How does a binder grip the face of a β-sheet, where greasy side chains sit beside charged and polar ones? Covering the hydrocarbon releases ordered water, but any polar group buried along with it needs a new partner. That is the problem posed by this site on an AsnC family transcriptional regulator from Candidatus Woesearchaeota.

Target sequence: MTAAMHWGDPLISAFVLIAVRAGREKKVLNEIQGVKGIEFVNELYGEWDLIAKLEGEQLEAIDHIISDDIRTNPDVKLTSTMIVAR

Starting nanobody: QVQLVQSGGGLVQAGGSLRLSCAASVRNAILISAGWYRQAPGKQRELVADITLNGRTNYADSGKGRFTISRDNAKNTVYLQMNRLKPEDTAVYYCHAWILYGGISEAWGQGTQVTVSS

A model of the two together, with the target as the first chain:
Amino acid sequence: MTAAMHWGDPLISAFVLIAVRAGREKKVLNEIQGVKGIEFVNELYGEWDLIAKLEGEQLEAIDHIISDDIRTNPDVKLTSTMIVAR
Amino acid sequence: QVQLVQSGGGLVQAGGSLRLSCAASVRNAILISAGWYRQAPGKQRELVADITLNGRTNYADSGKGRFTISRDNAKNTVYLQMNRLKPEDTAVYYCHAWILYGGISEAWGQGTQVTVSS
């Protein structure tokens, strides 16, 4: 199903850094990629394991993705969010 | 703060090629999303191409088919290969990135002049 872009609506972006349980990086990536509002998810090296870029029409949409689609994953240990201010 | 350092650019005849490079100033920085913008005299800065950490690319119509953006994550560097250059491509080219180094920050490169003679 192709979702139509909302013309004229401002989008809020956020970057979410995600730490996961060792060895679960690809599993968690696969489980959250494709979630509506997540533009991309990518593996990292170093302190954090994944980074996701989220988009939403308002801060509540961003918070719901983090709470309901990311932090609920039992393999996710920590998240850190940066909201992109306009 | 982490800086973006550009290289490449210069004067080239129409039909020629140039490769622009943009690298983070520190080794452990990650370019989360990066791109190239350009600004001709009297015009607004416009997107040329961008690339995500996972390699997805987007191109403005003006350079589509002639320009290729790429990245080397081991070197924290983004490249713009510009082929079949036209005088209309003459501009100052700026790289832009969101950078992870401890935290996340936004940076612009210093700009590099590209001049395409007819």

Residues are numbered sequentially along each chain, not by an antibody scheme. The target's strands present F15, L17, F40, I51 and M82 alongside E39, N42 and K53, with L44 and V84 in loops. The nanobody meets them with its binding loops, CDR1, CDR2 and CDR3.

All structures and verdicts on binding here are computed, and none has been checked by experiment. Each candidate is built from, and compared with, the best design so far, called the template.

## Candidate 1: L53Y

Problem: What does L53Y do in the binder's CDR2?

Solution: It is predicted to be severely damaging. The leucine rests against target N42, whereas with tyrosine the binder has no reliable placement. The larger, rigid ring may be hard to accommodate there.

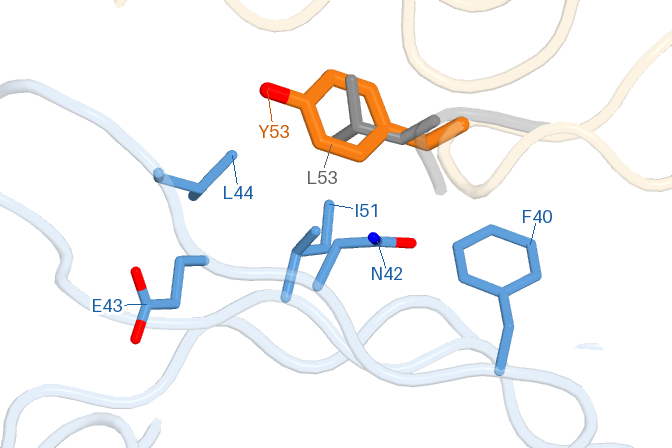
L53Y near target F40, N42 and L44, with the old side chain gray, the new one orange and target residues blue. In every panel, a dashed line is a polar contact in that particular model; some don't hold up in repeat predictions, and the text doesn't count them.

## Candidate 2: I32N

Problem: How does the binder respond to I32N in CDR1?

Solution: This substitution is predicted to be highly damaging. Isoleucine nestles against target F15, F40 and I51, and with asparagine no dependable complex emerges. An amide probably gives up water here without finding hydrogen-bond partners.

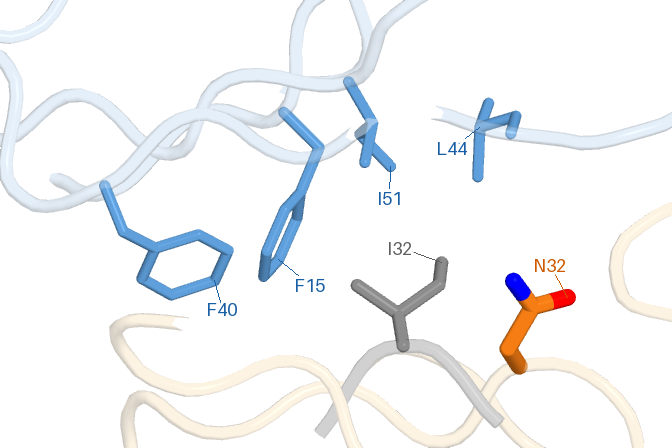
I32N beside target F15, F40 and I51.

## Candidate 3: I104L

Problem: What follows from swapping isomers with I104L in CDR3?

Solution: The swap is predicted to be plainly damaging. Isoleucine lies against target F15 and M82, while the leucine version cannot be placed with confidence. They are similarly greasy, so the position of the branch probably matters.

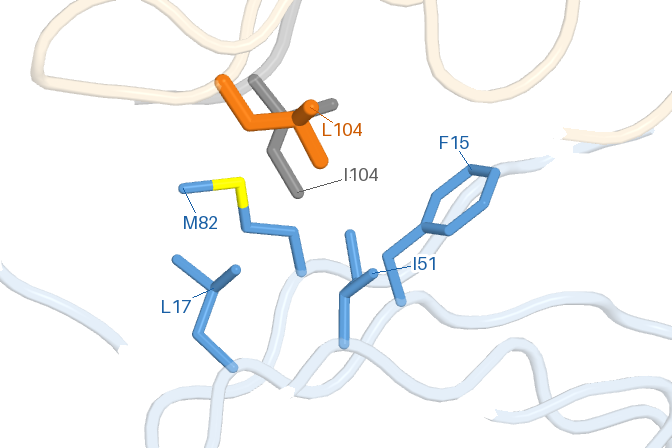
I104L with target F15, L17 and M82.

## Candidate 4: D50L+T52I

Problem: How does CDR2 take D50L+T52I?

Solution: The pair is predicted to be clearly advantageous and becomes the template. Binder position 50 has no lasting target contact before or after, and position 52 keeps touching target F40. Trading a hydroxyl for hydrocarbon plausibly suits that ring, but neither substitution can be credited separately.

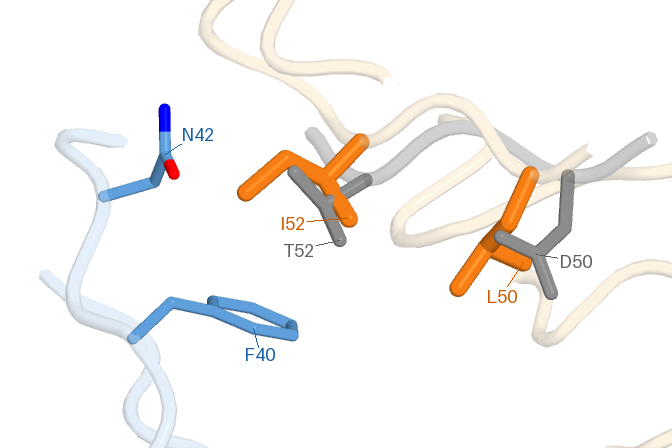
D50L+T52I, shown with target F40 and N42.

## Candidate 5: S33E

Problem: What comes of adding a charge to CDR1 with S33E?

Solution: S33E is predicted to be distinctly advantageous and joins the template. Serine makes no consistent contact, whereas glutamate forms a salt bridge with target K53. It also approaches the negative target E39, but the attraction apparently outweighs that repulsion.

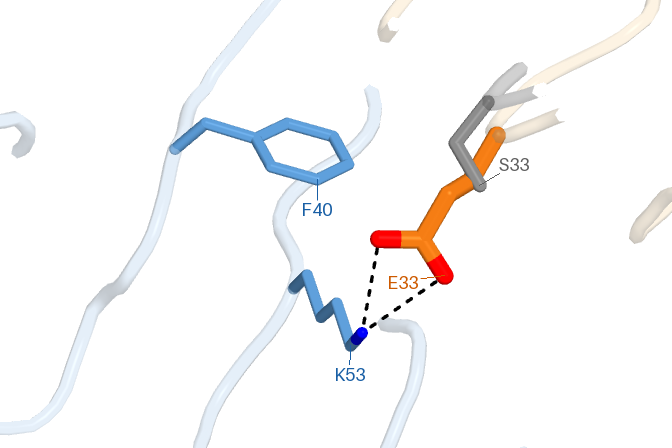
S33E near target F40 and K53.

## Candidate 6: I104F

Problem: What is the effect of an aromatic ring in CDR3, through I104F?

Solution: The ring is predicted to be clearly damaging. In this template, binder I104 touches target F15, L17 and M82. Phenylalanine keeps F15 and M82 but loses L17, which suggests that a flat ring fits less well than the branched chain.

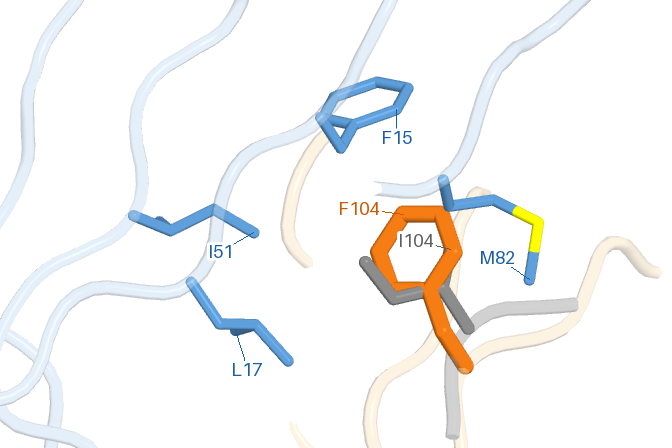
I104F among target F15, L17, I51 and M82.

## Candidate 7: L53E+E106K

Problem: How does the binder fare with L53E+E106K, in CDR2 and CDR3 respectively?

Solution: Together they are predicted to be severely damaging. Binder L53 lies against target N42, binder E106 has no stable contact, and the altered nanobody finds no trustworthy position. Partly burying a charge at 53 could be costly, though the charge reversal at 106 may contribute.

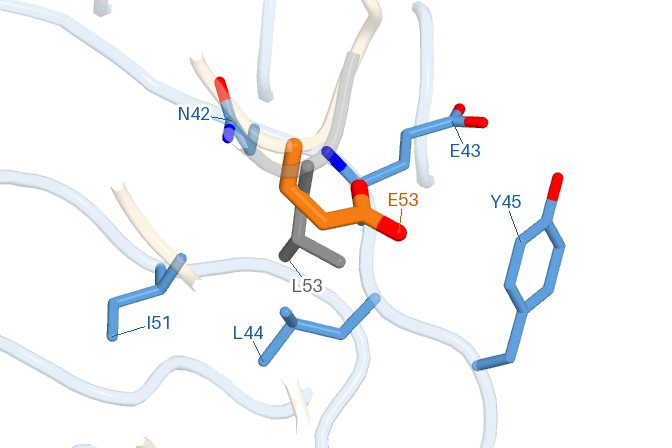
L53E near target N42, E43 and L44.

## Candidate 8: E33L

Problem: What happens when E33L puts a hydrocarbon side chain in CDR1?

Solution: The change is predicted to be very damaging, and the binding arrangement becomes uncertain. Leucine removes the repulsion from target E39 but cannot pair with target K53. A greasy group is probably a poor neighbour for those charges.

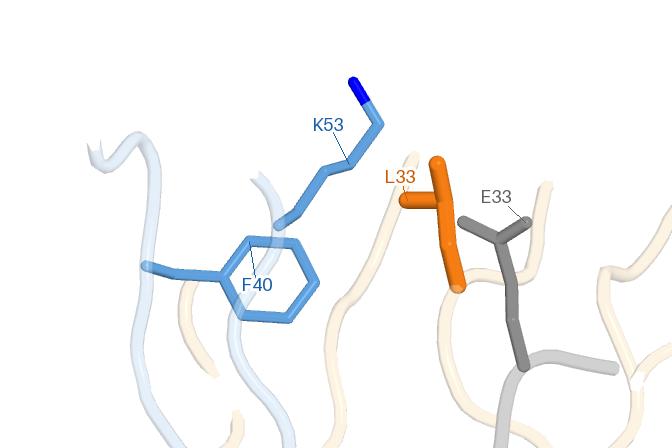
E33L beside target F40 and K53.

## Candidate 9: E33W+L53T

Problem: What do E33W+L53T do across CDR1 and CDR2?

Solution: This combination is predicted to be heavily damaging, with no credible complex to inspect. Tryptophan cannot make glutamate's salt bridge to target K53, and threonine offers less hydrocarbon than leucine does to target N42. Either could be responsible.

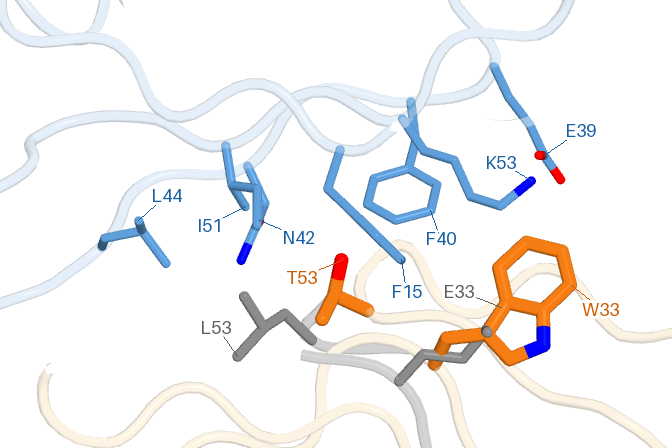
E33W+L53T with target E39, F40, N42 and K53.

## Candidate 10: I52V+I104F

Problem: Where does I52V+I104F, in CDR2 and CDR3, leave the design?

Solution: It is predicted to be severely damaging. Valine still touches target F40, while phenylalanine keeps target F15 and M82 and trades L17 for I51. I104F alone costs less on the same template, so valine seems to add to the loss, although the contacts do not show how.

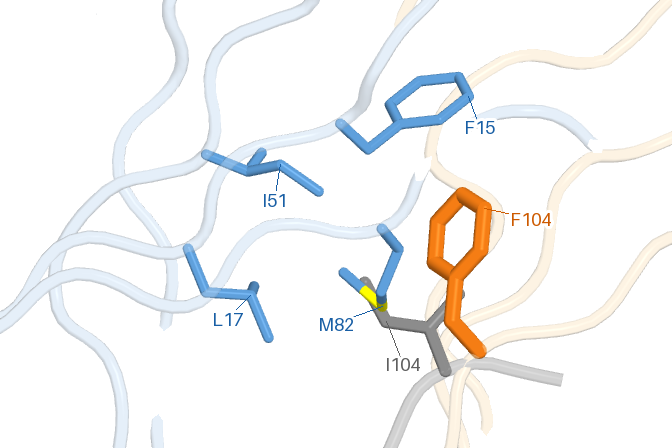
I104F with target F15, L17, I51 and M82.

## Candidate 11: I52P+R56H

Problem: How does CDR2 respond to I52P+R56H?

Solution: The pair is predicted to be tolerated, about level with the template, which stays. Proline maintains contact with target F40, but histidine loses arginine's hydrogen bond to the backbone of target E39. The binder shifts, and its N54 gains a backbone hydrogen bond with target N42, perhaps offsetting the loss.

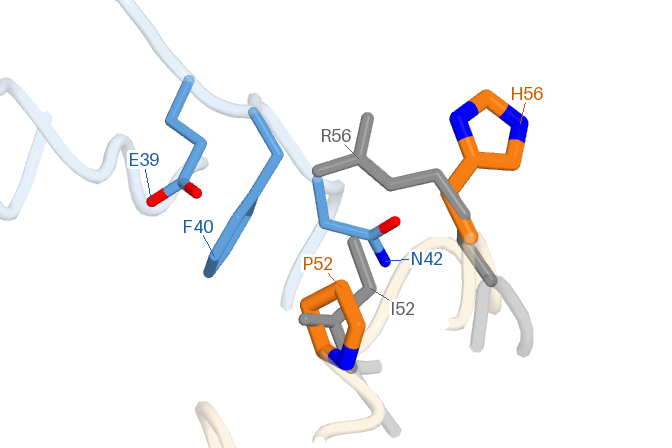
I52P+R56H near target E39, F40 and N42.

## Candidate 12: E33D+L53Y

Problem: What results from combining E33D in CDR1 with L53Y in CDR2?

Solution: The result is predicted to be highly damaging. Aspartate keeps the bridge to target K53 and touches target F15, while tyrosine spreads across target F40, N42 and L44. However, the binder moves and its I32 leaves F40. The new contacts may come at the expense of a better original fit.

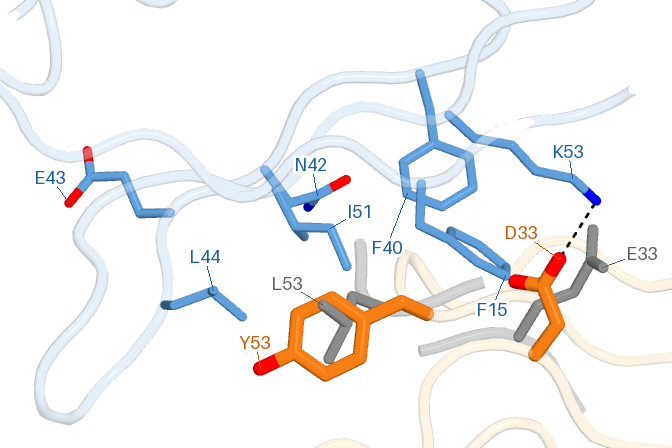
E33D+L53Y with target F15, F40, N42, L44 and K53.

## Candidate 13: N54F+I104Q

Problem: What does N54F+I104Q bring to CDR2 and CDR3?

Solution: These substitutions are predicted to be severely damaging, and the binder's placement becomes unreliable. Binder N54 only grazes target N42, whereas binder I104 sits against target F15, L17 and M82. A polar glutamine on that greasy patch is a likely cause, but the phenylalanine may share the blame.

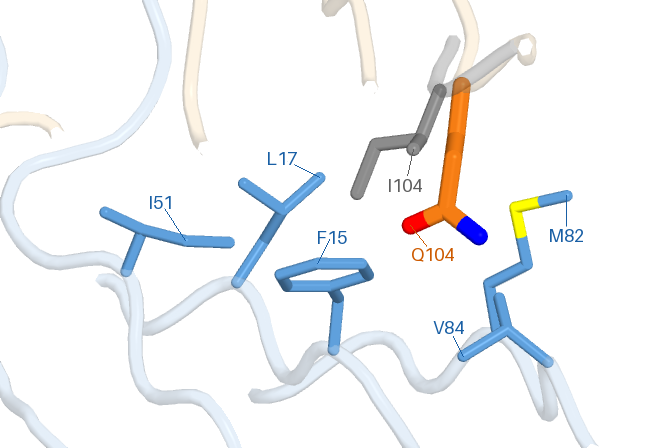
I104Q laid onto the earlier design's pose, near target F15, L17 and M82.

## Candidate 14: E33D

Problem: What does E33D do on its own in CDR1?

Solution: Alone, it is predicted to be plainly damaging, though less so than with L53Y. Aspartate still bridges to target K53, no longer sits close to target E39, and touches target F40. Binder N54 also gains a backbone hydrogen bond with target N42. These contacts do not explain the decline, but the shorter acid may reach the lysine with poorer geometry.

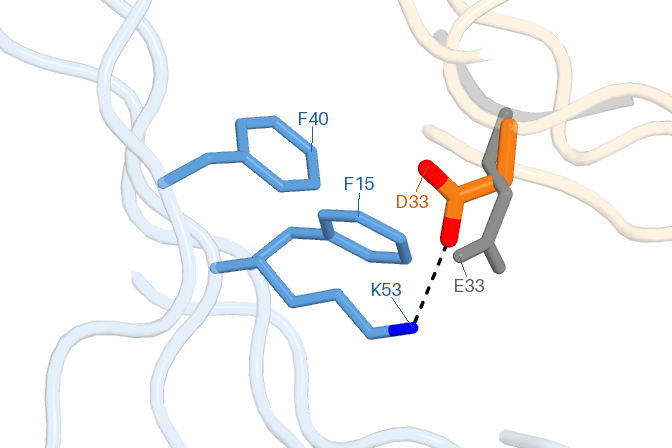
E33D beside target F15, F40 and K53.

## Candidate 15: I30V+N54D

Problem: How does the design fare with I30V in CDR1 and N54D in CDR2?

Solution: I30V+N54D is predicted to be clearly advantageous and is carried into the template. The binder shifts, and valine only brushes target L44, where isoleucine made firmer contact. Aspartate now rests against target N42 and hydrogen-bonds to it, where asparagine scarcely reached. A carboxylate is a good acceptor for an amide, a plausible source of the gain, but neither substitution is tested alone.

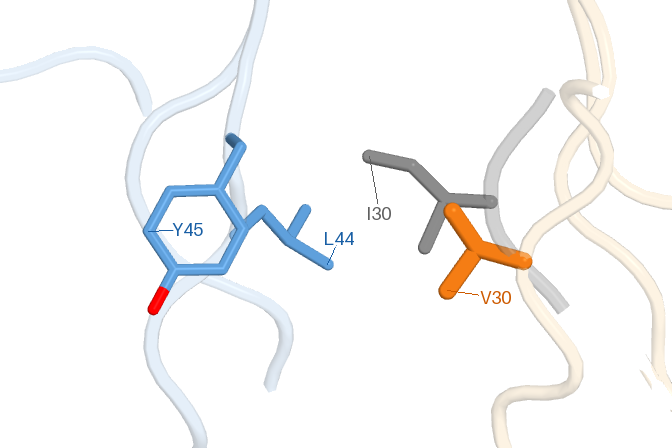
I30V near target L44 and Y45.

## Candidate 16: I104W

Problem: What happens when I104W brings tryptophan into CDR3?

Solution: Tryptophan is predicted to be distinctly damaging. It retains isoleucine's contacts with target F15, L17 and M82 and adds I51. As the binder shifts, its W98 reaches target M82 but its L100 loses target L44. The bulky ring seems to gain surface by disturbing the rest of the loop's fit.

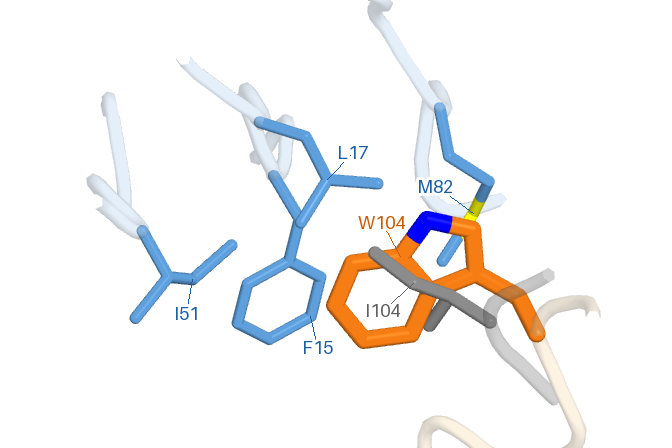
I104W among target F15, L17, I51 and M82.

## Candidate 17: E33D+I52L

Problem: What is the effect of E33D+I52L in CDR1 and CDR2?

Solution: The pairing is predicted to be severely damaging. Aspartate keeps the bridge to target K53 and touches target F15, while leucine contacts target E39 as well as F40. The binder shifts, bringing its L53 and D54 onto F40 and letting its R56 hydrogen-bond to the E39 backbone. Meanwhile binder I32 loses F40, and D54 loses its hold on target N42. Those losses probably outweigh the gains, though leucine's share is unknown.

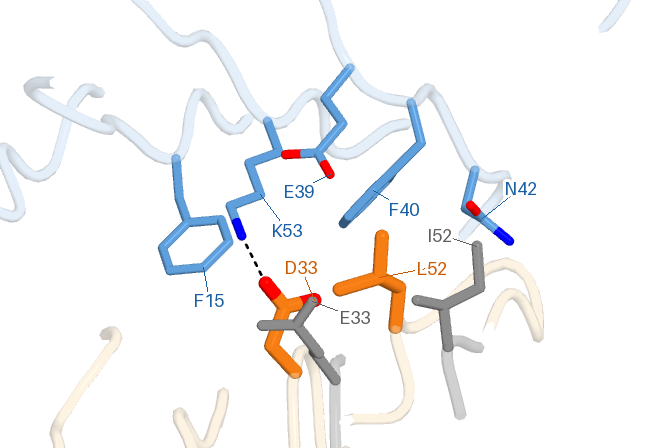
E33D+I52L with target F15, E39, F40, N42 and K53.

## What the target asks of a binder

The best design overall is candidate 15, which carries I30V+S33E+D50L+T52I+N54D. Its interface is modelled with confidence and is predicted to be far better than the starting one.

Final nanobody: QVQLVQSGGGLVQAGGSLRLSCAASVRNAVLIEAGWYRQAPGKQRELVALIILDGRTNYADSGKGRFTISRDNAKNTVYLQMNRLKPEDTAVYYCHAWILYGGISEAWGQGTQVTVSS

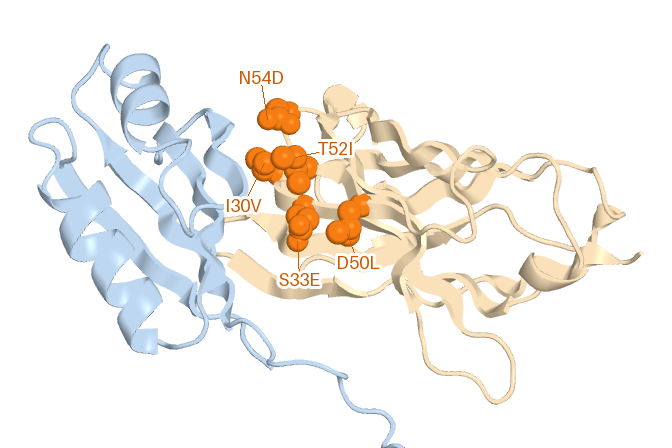
The final complex, with the target pale blue, the binder pale orange and side chains that differ from the start as orange spheres.

The predictions favor branched hydrocarbon against the target's greasy face: binder I32 on target F15, F40 and I51, and binder I104 on target F15, L17 and M82. Binder W98 covers target F15 and V84, and binder L100 covers target L17 and L44, though neither is varied here. In CDR2, the favored design has isoleucine at 52 against target F40, with proline tolerated alongside R56H, and leucine at 53 against target N42.

For the polar residues, the predictions favor glutamate at binder position 33, paired with target K53 despite nearby E39. Aspartate at 54, hydrogen-bonded to target N42, belongs to a favored pair of substitutions.

They disfavor a polar amide at binder position 32, leucine or aromatic rings at 104, tyrosine at 53, and a shorter acid or a greasy side chain at 33. Extra contacts deserve caution when they shift the binder and pull its existing anchors off the target.